# Fitting a minibinder to an SgcJ/EcaC family oxidoreductase

The surface in question was a long helix and a neighbouring strand, where hydrophobic side chains lay among polar and charged ones. It belonged to an SgcJ/EcaC family oxidoreductase from a Gemmatimonadales bacterium.

Target sequence: MRRPPRGRAVLLTDPRLDLMRTTLIGCILFLAACAPSASPPTEEANVASITVTLARQFQHAAAAWNRGDLDAFMSDYLADSTTTFVGSGGLLHGVGAIRARYAPLFGQGASRDSLRFEQFEIRVLGNGLVLVTARYILHHGPETTASGPFTLIMRHGPDGWKIIHDHSSSD

The starting binder had 75 residues and three helices: MSSNLSEEELKKFLEEVMEALEDLVEDDPDISAADLLNFLEMVFNAVMKDAPEEEKERYIEYLLERILKYREEKR

In silico complex, binder last:
Amino acid sequence: MRRPPRGRAVLLTDPRLDLMRTTLIGCILFLAACAPSASPPTEEANVASITVTLARQFQHAAAAWNRGDLDAFMSDYLADSTTTFVGSGGLLHGVGAIRARYAPLFGQGASRDSLRFEQFEIRVLGNGLVLVTARYILHHGPETTASGPFTLIMRHGPDGWKIIHDHSSSD
Amino acid sequence: MSSNLSEEELKKFLEEVMEALEDLVEDDPDISAADLLNFLEMVFNAVMKDAPEEEKERYIEYLLERILKYREEKR
């Protein structure tokens, strides 16, 4: 089967998505220069704006993870004794316990796989709350080394969106 | 997002996406192209995963146009 003509490319086998990734990578490499200031927001869809905000916040978290900055990575958790994390080891209370769970991965010279996210979805719950579902992907180069789904409850406050509950699983 | 996005609504939303992309670059000068692509993929999945294929194509075309325009402005 020969490839379709360029002007008629269809996303049936995701050729447009592949082209988008290739073109965006080239364009993004030139974005490394200093960016201009953002335009002021106008009245816009609340869900759409929250989606962009959280996607950016998640990329800040992945960047912090990838460079080994535990304090920056932990900044997304609400610093409150009622903040909770559930994983295979059970329920943890408070940002201190959550930090202690992550700390071994952030030591000097630790081998830490890179973090990215997939299947990102949000649902606005009202009262400054959102439900987030996504998958974390840990990888070394092109190789996935760990992955799993996670669910967050996040609350909007004076310092932005903070995680008040995190439930993470392994595949 | 509504399945019946007007051209105006899509372009307004993509302005917000571009502002966030610029903020990522400003906040972390060492951010990689792979990280920026993952940001764009996250937004696309959250707002377009259930959209008709024609709407997905329009989104991608307008996003590419905006990124190319941004590159021209930076020269």
């Amino acid at each position: 089967m020969r490839r379709p003509p360029r002007g008629r490319a269809v996303l049936l086998t995701d050729p447009r998505l592949d082209l988008m990734r290739t073109t965006l990578i080239g364009c993004i490499l030139f974005l490394a220069a200093c960016a201009p200031s953002a335009s002021p927001p106008t009245e816009e869809a609340n869900v759409a704006s929250i989606t962009v905000t959280l996607a950016r916040q998640f990329q800040h978290a992945a960047a912090a993870w990838n460079r080994g900055d535990l304090d920056a990575f932990m900044s997304d958790y609400l610093a409150d004794s009622t903040t909770t994390f559930v994983g295979s080891g059970g329920l943890l209370h408070g940002v201190g316990a959550i930090r202690a769970r992550y700390a071994p991965l952030f030591g000097q010279g630790a081998s830490r796989d890179s973090l990215r996210f997939e299947q990102f979805e949000i649902r606005v719950l009202g009262n400054g709350l959102v439900l987030v579902t996504a998958r974390y992907i840990l990888h070394h180069g092109p190789e996935t080394t760990a992955s799993g789904p996670f669910t967050l409850i996040m609350r909007h406050g004076p310092d932005g969106w903070k995680i008040i509950h995190d439930h993470s699983s392994s595949d | 997002m509504s399945s019946n996005l007007s051209e105006e609504e899509l372009k307004k939303f993509l302005e917000e996406v571009m502002e966030a992309l610029e903020d990522l670059v400003e906040d972390d000068p060492d951010i990689s192209a792979a990280d920026l692509l993952n940001f764009l993929e996250m937004v696309f999945n959250a707002v377009m995963k259930d959209a008709p294929e024609e709407e997905k194509e329009r989104y991608i075309e307008y996003l590419l146009e905006r990124i190319l325009k941004y590159r021209e402005e930076k020269r």

Every structure and outcome here was computed, not measured at the bench.

## 1. Positions 13, 19, 24 and 57

The first mutant had tyrosine in place of Phe13, glutamine in place of Glu19, valine in place of Leu24 and leucine in place of Glu57. Judged against the starting design, it conferred diminished predicted binding. Leu24, in the first helix, had lain against target Arg56, Gln59 and His60; the shorter valine reached only Gln59, in a different pose. That loss may have mattered, since Tyr13 kept its partners and the other two sites had little contact to lose.

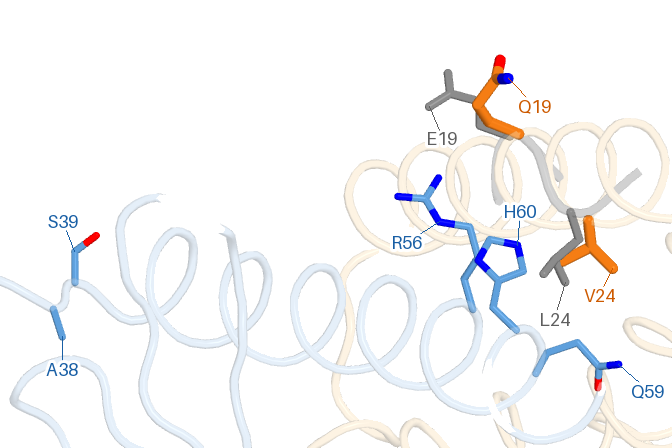
Valine in place of Leu24 and glutamine in place of Glu19, with old side chains gray, new ones orange and target residues, including Arg56, Gln59 and His60, blue. Only one of the repeated predictions is pictured each time, with dashes for its possible hydrogen bonds; the discussion ignores those that don't recur across predictions.

## 2. Positions 71 and 75

Here's what lysine in place of Arg71 and glutamine in place of Arg75 did: they left predicted affinity about unchanged. Position 71, in the third helix, lost target Phe30, but binder Lys74 picked it up, perhaps compensating. Position 75 made no lasting contact either way. The starting design remained the running best.

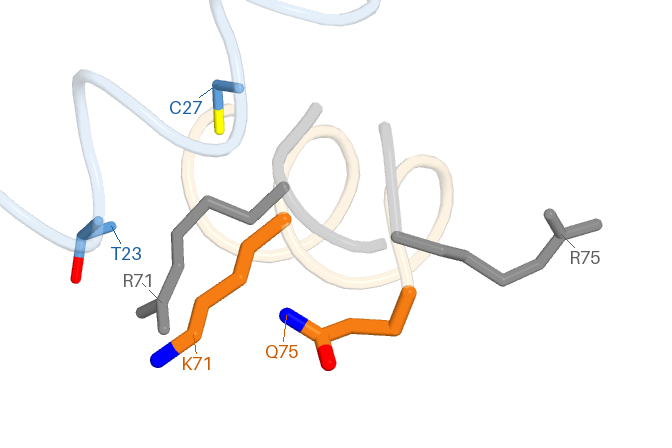
Lysine in place of Arg71 and glutamine in place of Arg75 near target Thr23 and Cys27, with the old binder overlaid on the new pose.

## 3. Positions 13, 33 and 35

Next came leucine in place of Phe13, glutamate in place of Ala33 and alanine in place of Asp35: a probable improvement. Leu13 kept target Ala48 but released Val52, which binder Phe39 took up. In the second helix, position 33 traded target Ile28 and Leu29 for Ile25, while position 35 still only grazed Gln59. Contacts were also lost elsewhere, leaving no clear explanation. All three changes were carried forward.

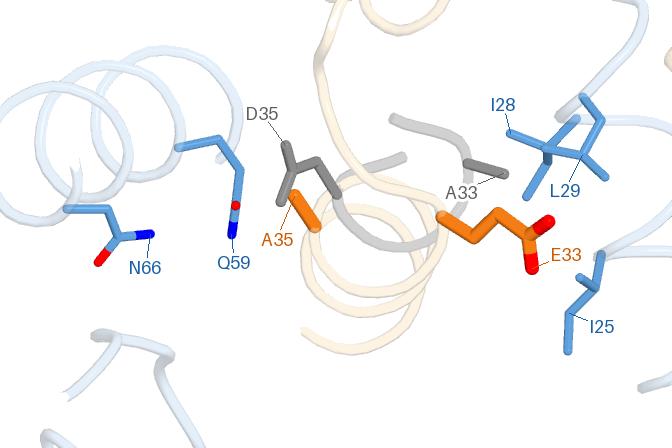
Glutamate in place of Ala33 and alanine in place of Asp35, with target Ile25, Ile28, Leu29 and Gln59.

## 4. Positions 21, 36 and 47

With glutamine in place of Leu21, tyrosine in place of Leu36 and alanine in place of Val47, the binder was predicted to be far inferior to the running best. No reliable pose emerged. Leu36 had rested on target Ile28, and Val47 on Thr51. Resizing them may have spoiled the fit, or a polar residue at 21 may have unsettled the binder's fold.

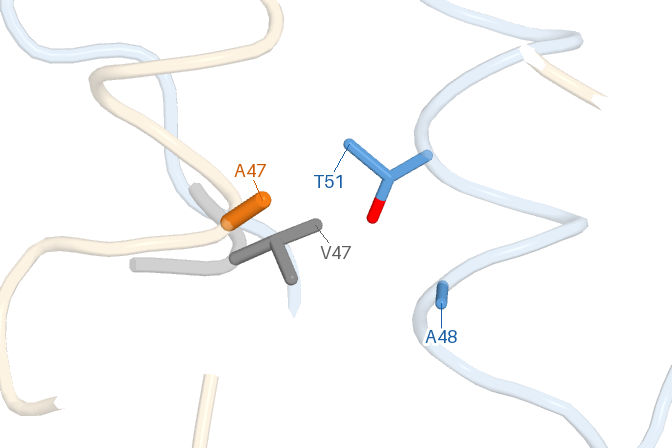
Alanine in place of Val47, overlaid on the earlier pose beside target Ala48 and Thr51.

## 5. Positions 23, 24, 42 and 67

As for asparagine in place of Asp23, tyrosine in place of Leu24, histidine in place of Met42 and serine in place of Ile67, this mutant was expected to bind far more loosely. Its placement was uncertain. Met42 had nestled among target Ala55, Phe58, Phe117 and Phe120, a greasy patch probably ill suited to polar histidine. But Asp23's salt bridge to target Arg56, Leu24's packing and Ile67's contact with target Cys27 were at stake too.

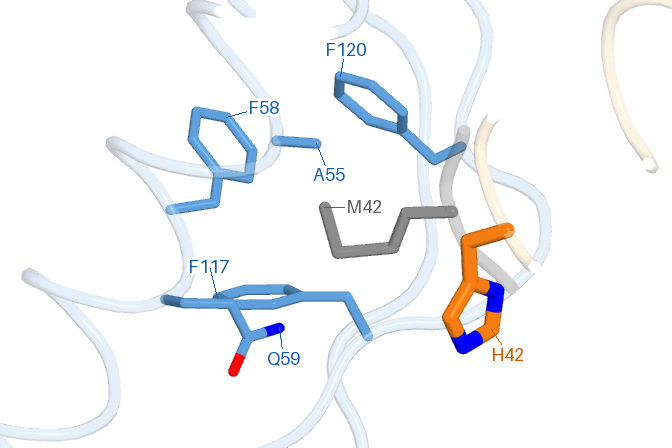
Histidine in place of Met42, overlaid on the earlier pose among target Ala55, Phe58, Phe117 and Phe120.

## 6. Positions 17, 23 and 45

Against the running best, tyrosine in place of Val17, glutamine in place of Asp23 and leucine in place of Asn45 greatly diminished predicted binding. No convincing complex formed. Tyrosine may have crowded the spot where Val17 brushed target Val52. Glutamine lacked the charge to pair with target Arg56, and leucine removed an amide from a residue that had touched target Gln119 and hydrogen-bonded to Phe120's backbone.

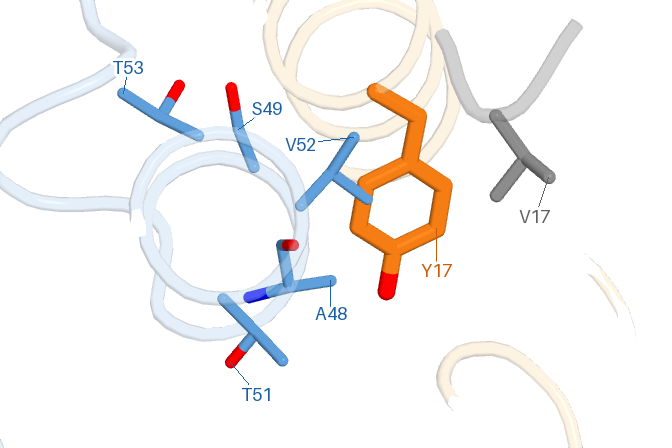
Tyrosine in place of Val17, overlaid on the earlier pose near target Ser49, Val52 and Thr53.

## 7. Positions 7 and 9

What did proline in place of Glu7 and glutamine in place of Glu9 do? They raised predicted affinity, and both were kept. Pro7 stayed off the target, while Gln9 newly skimmed target Pro40, Pro41, Glu44 and Ala45. Shedding negative charge near Glu44 may have eased repulsion, and proline often suits a helix's first turn. The gain came although binder Asn45 lost its contacts and Phe39 left target Val52.

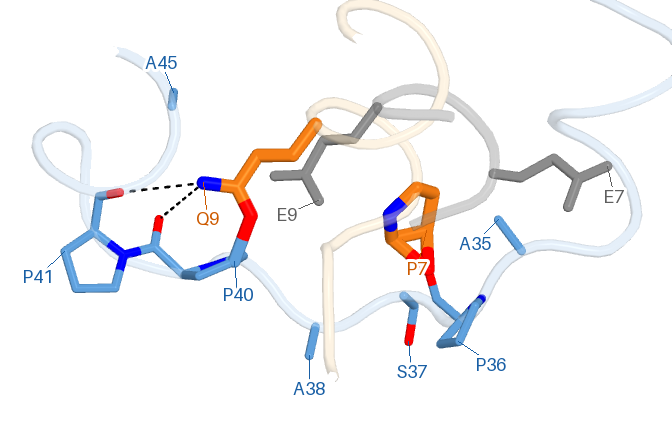
Glutamine in place of Glu9 and proline in place of Glu7 near target Pro40, Pro41 and Ala45, with the old binder overlaid on the new pose.

## 8. Positions 16 and 39

Asparagine in place of Glu16 and tyrosine in place of Phe39 amounted to a probable severe impairment. Glu16 had hydrogen-bonded to target Ser49; the shorter asparagine merely brushed Val52. Tyr39 bonded to target Val52's backbone and kept Ala55 and Arg56, but lost Gln59, as did binder Asn38. The new hydrogen bond apparently could not repay those losses.

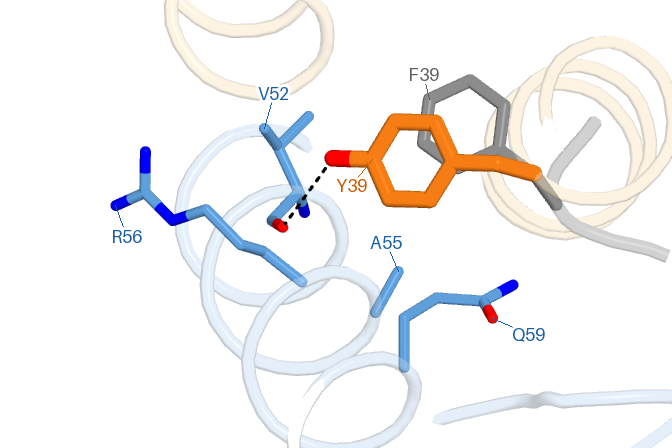
Tyrosine in place of Phe39 beside target Val52, Ala55, Arg56 and Gln59, with the old binder overlaid on the new pose.

## 9. Positions 9, 13 and 35

In terms of predicted binding, arginine in place of Gln9, asparagine in place of Leu13 and methionine in place of Ala35 left the binder far below the running best. Yet Arg9 hydrogen-bonded to target Pro41's backbone, and Met35's backbone to target Gln59. Polar Asn13 only grazed target Ala48, and binder Ala46 slipped off target Phe120. Hydrophobic contact may have counted for more than added bonds.

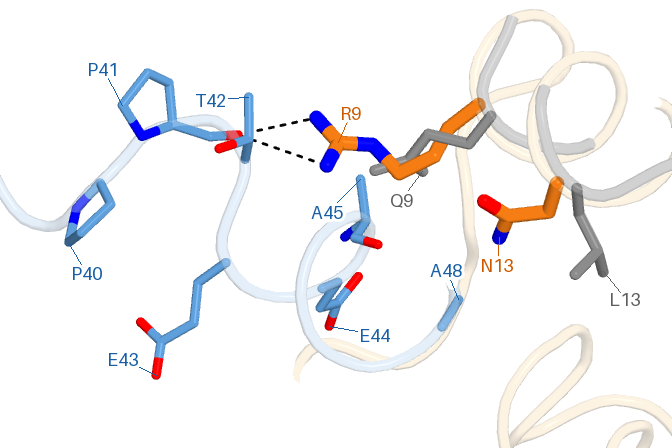
Arginine in place of Gln9 and asparagine in place of Leu13, with target Pro41, Ala45 and Ala48.

## 10. Positions 6 and 17

With threonine in place of Ser6 and threonine in place of Val17, the modelled binder held on much like the running best. Position 6, in the opening loop, stayed clear of the target, and Thr17, about valine's size, still brushed target Val52. The running best stood.

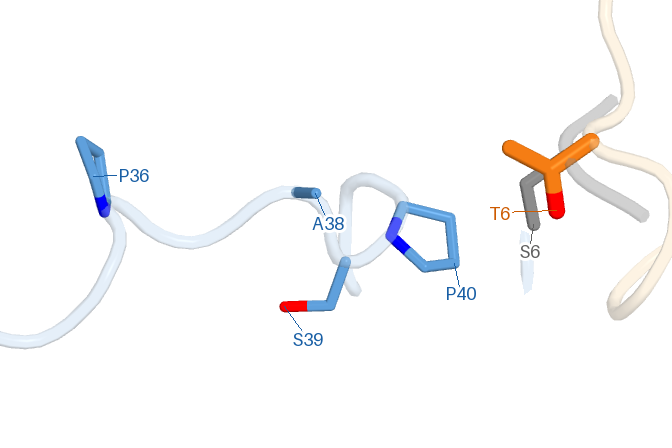
Threonine in place of Ser6, with target Pro36, Ala38, Ser39 and Pro40.

## 11. Positions 18 and 23

Compared with the running best, tryptophan in place of Met18 and glutamate in place of Asp23 weakened predicted binding. Glu23 kept the salt bridge to target Arg56 and added packing there, while position 18 never settled against the target. The contacts did not explain the decline.

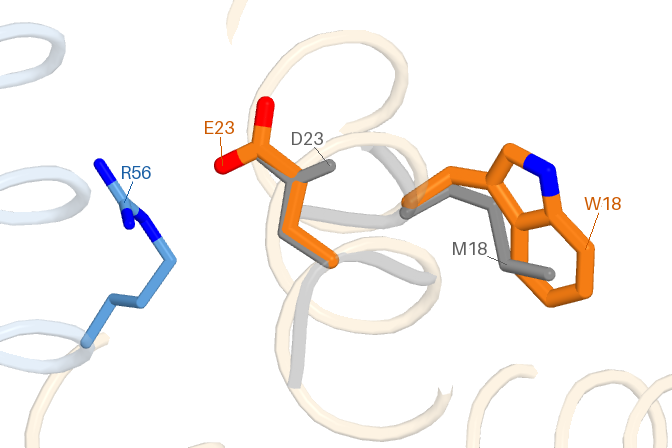
Glutamate in place of Asp23 and tryptophan in place of Met18, with target Arg56 and the old binder overlaid on the new pose.

## 12. Positions 26 and 39

Here's what aspartate in place of Glu26 and asparagine in place of Phe39 did: they sharply lowered predicted affinity. No dependable pose was found. Glu26 had held nothing on the target, whereas Phe39's ring had covered target Ala55, Arg56 and Gln59. A small amide probably could not replace that broad nonpolar face.

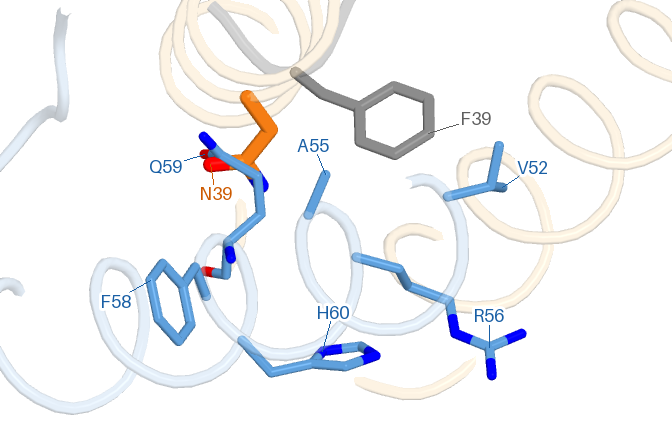
Asparagine in place of Phe39, overlaid on the earlier pose beside target Ala55, Arg56 and Gln59.

## 13. Positions 6, 17, 26 and 45

Then came threonine in place of Ser6, threonine in place of Val17, aspartate in place of Glu26 and glycine in place of Asn45: a probable gain, and all four were adopted. The threonines had been neutral as a pair, and Asp26 made no lasting contact. Gly45 newly grazed target Phe120, perhaps allowing a closer approach, though it was never tested alone. Asp26 being tolerated here also pointed to Asn39 as the previous mutant's problem.

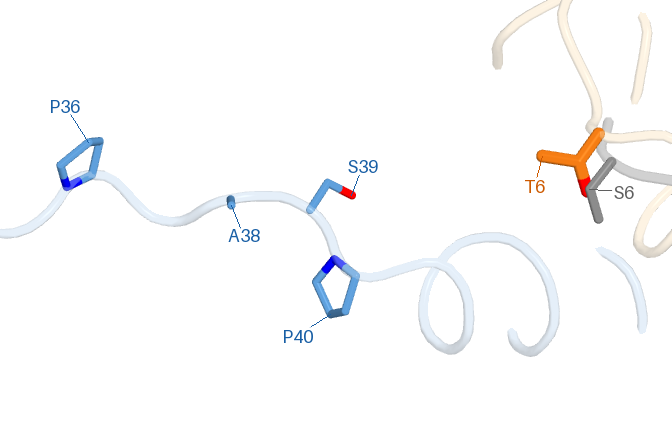
Threonine in place of Ser6, shown near target Pro36, Ala38, Ser39 and Pro40.

## 14. Positions 16, 20 and 39

Arginine in place of Glu16, leucine in place of Ala20 and histidine in place of Phe39 presumably made the binder far inferior to the running best. It could not be placed with confidence. Target Ser49's partner had reversed charge, leucine may have crowded target Arg56, and histidine offered a smaller, more polar ring. Any of these could have contributed.

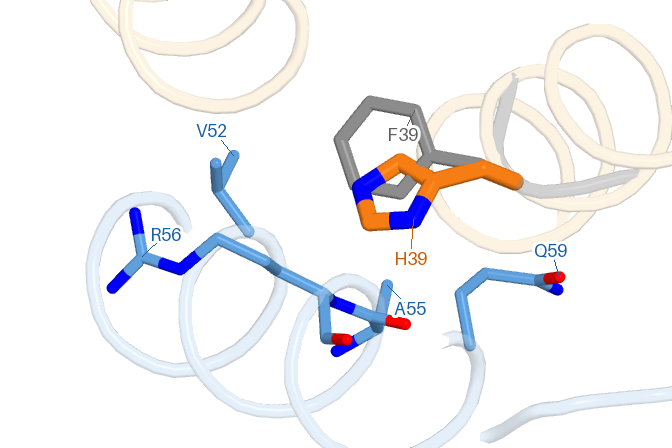
Histidine in place of Phe39, overlaid on the earlier pose beside target Val52, Ala55, Arg56 and Gln59.

## 15. Positions 38 and 42

Regarding leucine in place of Asn38 and serine in place of Met42, the prediction was much looser binding. The pose was unresolved. Asn38 had touched target Arg116 and hydrogen-bonded to Gln59 and Phe117's backbone, bonds that leucine's side chain could not make. Serine was probably too small and polar for the target's phenylalanine cluster.

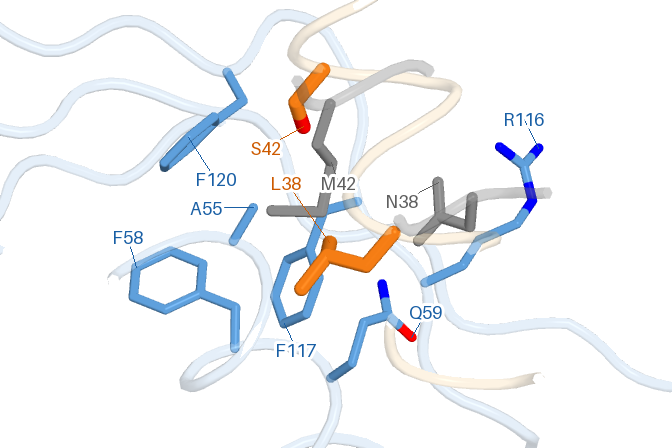
Leucine in place of Asn38 and serine in place of Met42, overlaid on the earlier pose among target Phe58, Gln59, Phe117 and Phe120.

## What this target wanted

The best design was mutant 13, which also carried the changes from mutants 3 and 7. It had a confidently modelled interface and was predicted to bind far better than the start.

Final sequence: MSSNLTPEQLKKLLEETMEALEDLVDDDPDISEAALLNFLEMVFGAVMKDAPEEEKERYIEYLLERILKYREEKR

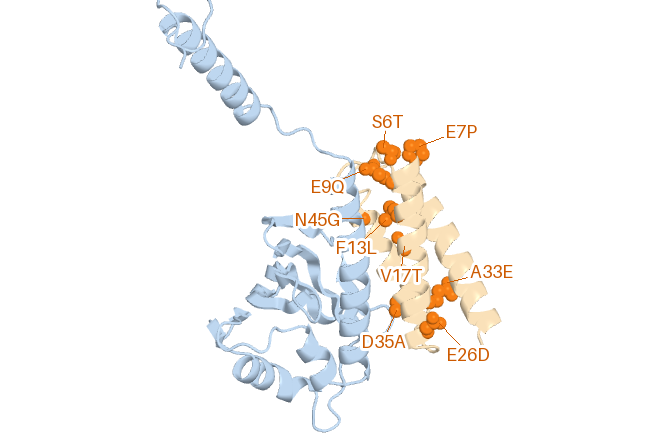
The whole final complex, with the target pale blue, the binder pale orange and side chains that differ from the start as orange spheres.

The predictions favored a hydrophobic centre on the binder's second helix: Phe39 over target Ala55, Arg56 and Gln59, and Met42 among target Phe58, Phe117 and Phe120. Small nonpolar Val43, Ala46 and Val47 extended it, while the first helix added Ala20 and Leu24 against target Arg56.

Around that centre, they favored matched polar partners: Glu16 for target Ser49, Asp23 for target Arg56, Asp27 for target His60, Asn38 for target Gln59 and Phe117's backbone, and Lys49 for target Glu121.

They disfavored mutants with more polar residues at binder position 39 or 42, a resized Leu24, or a replacement for Glu16, Asp23 or Asn38, although these changes always came with others. Extra hydrogen bonds alone guaranteed nothing. The predicted gains came from changes around the edges, with the central side chains left in place.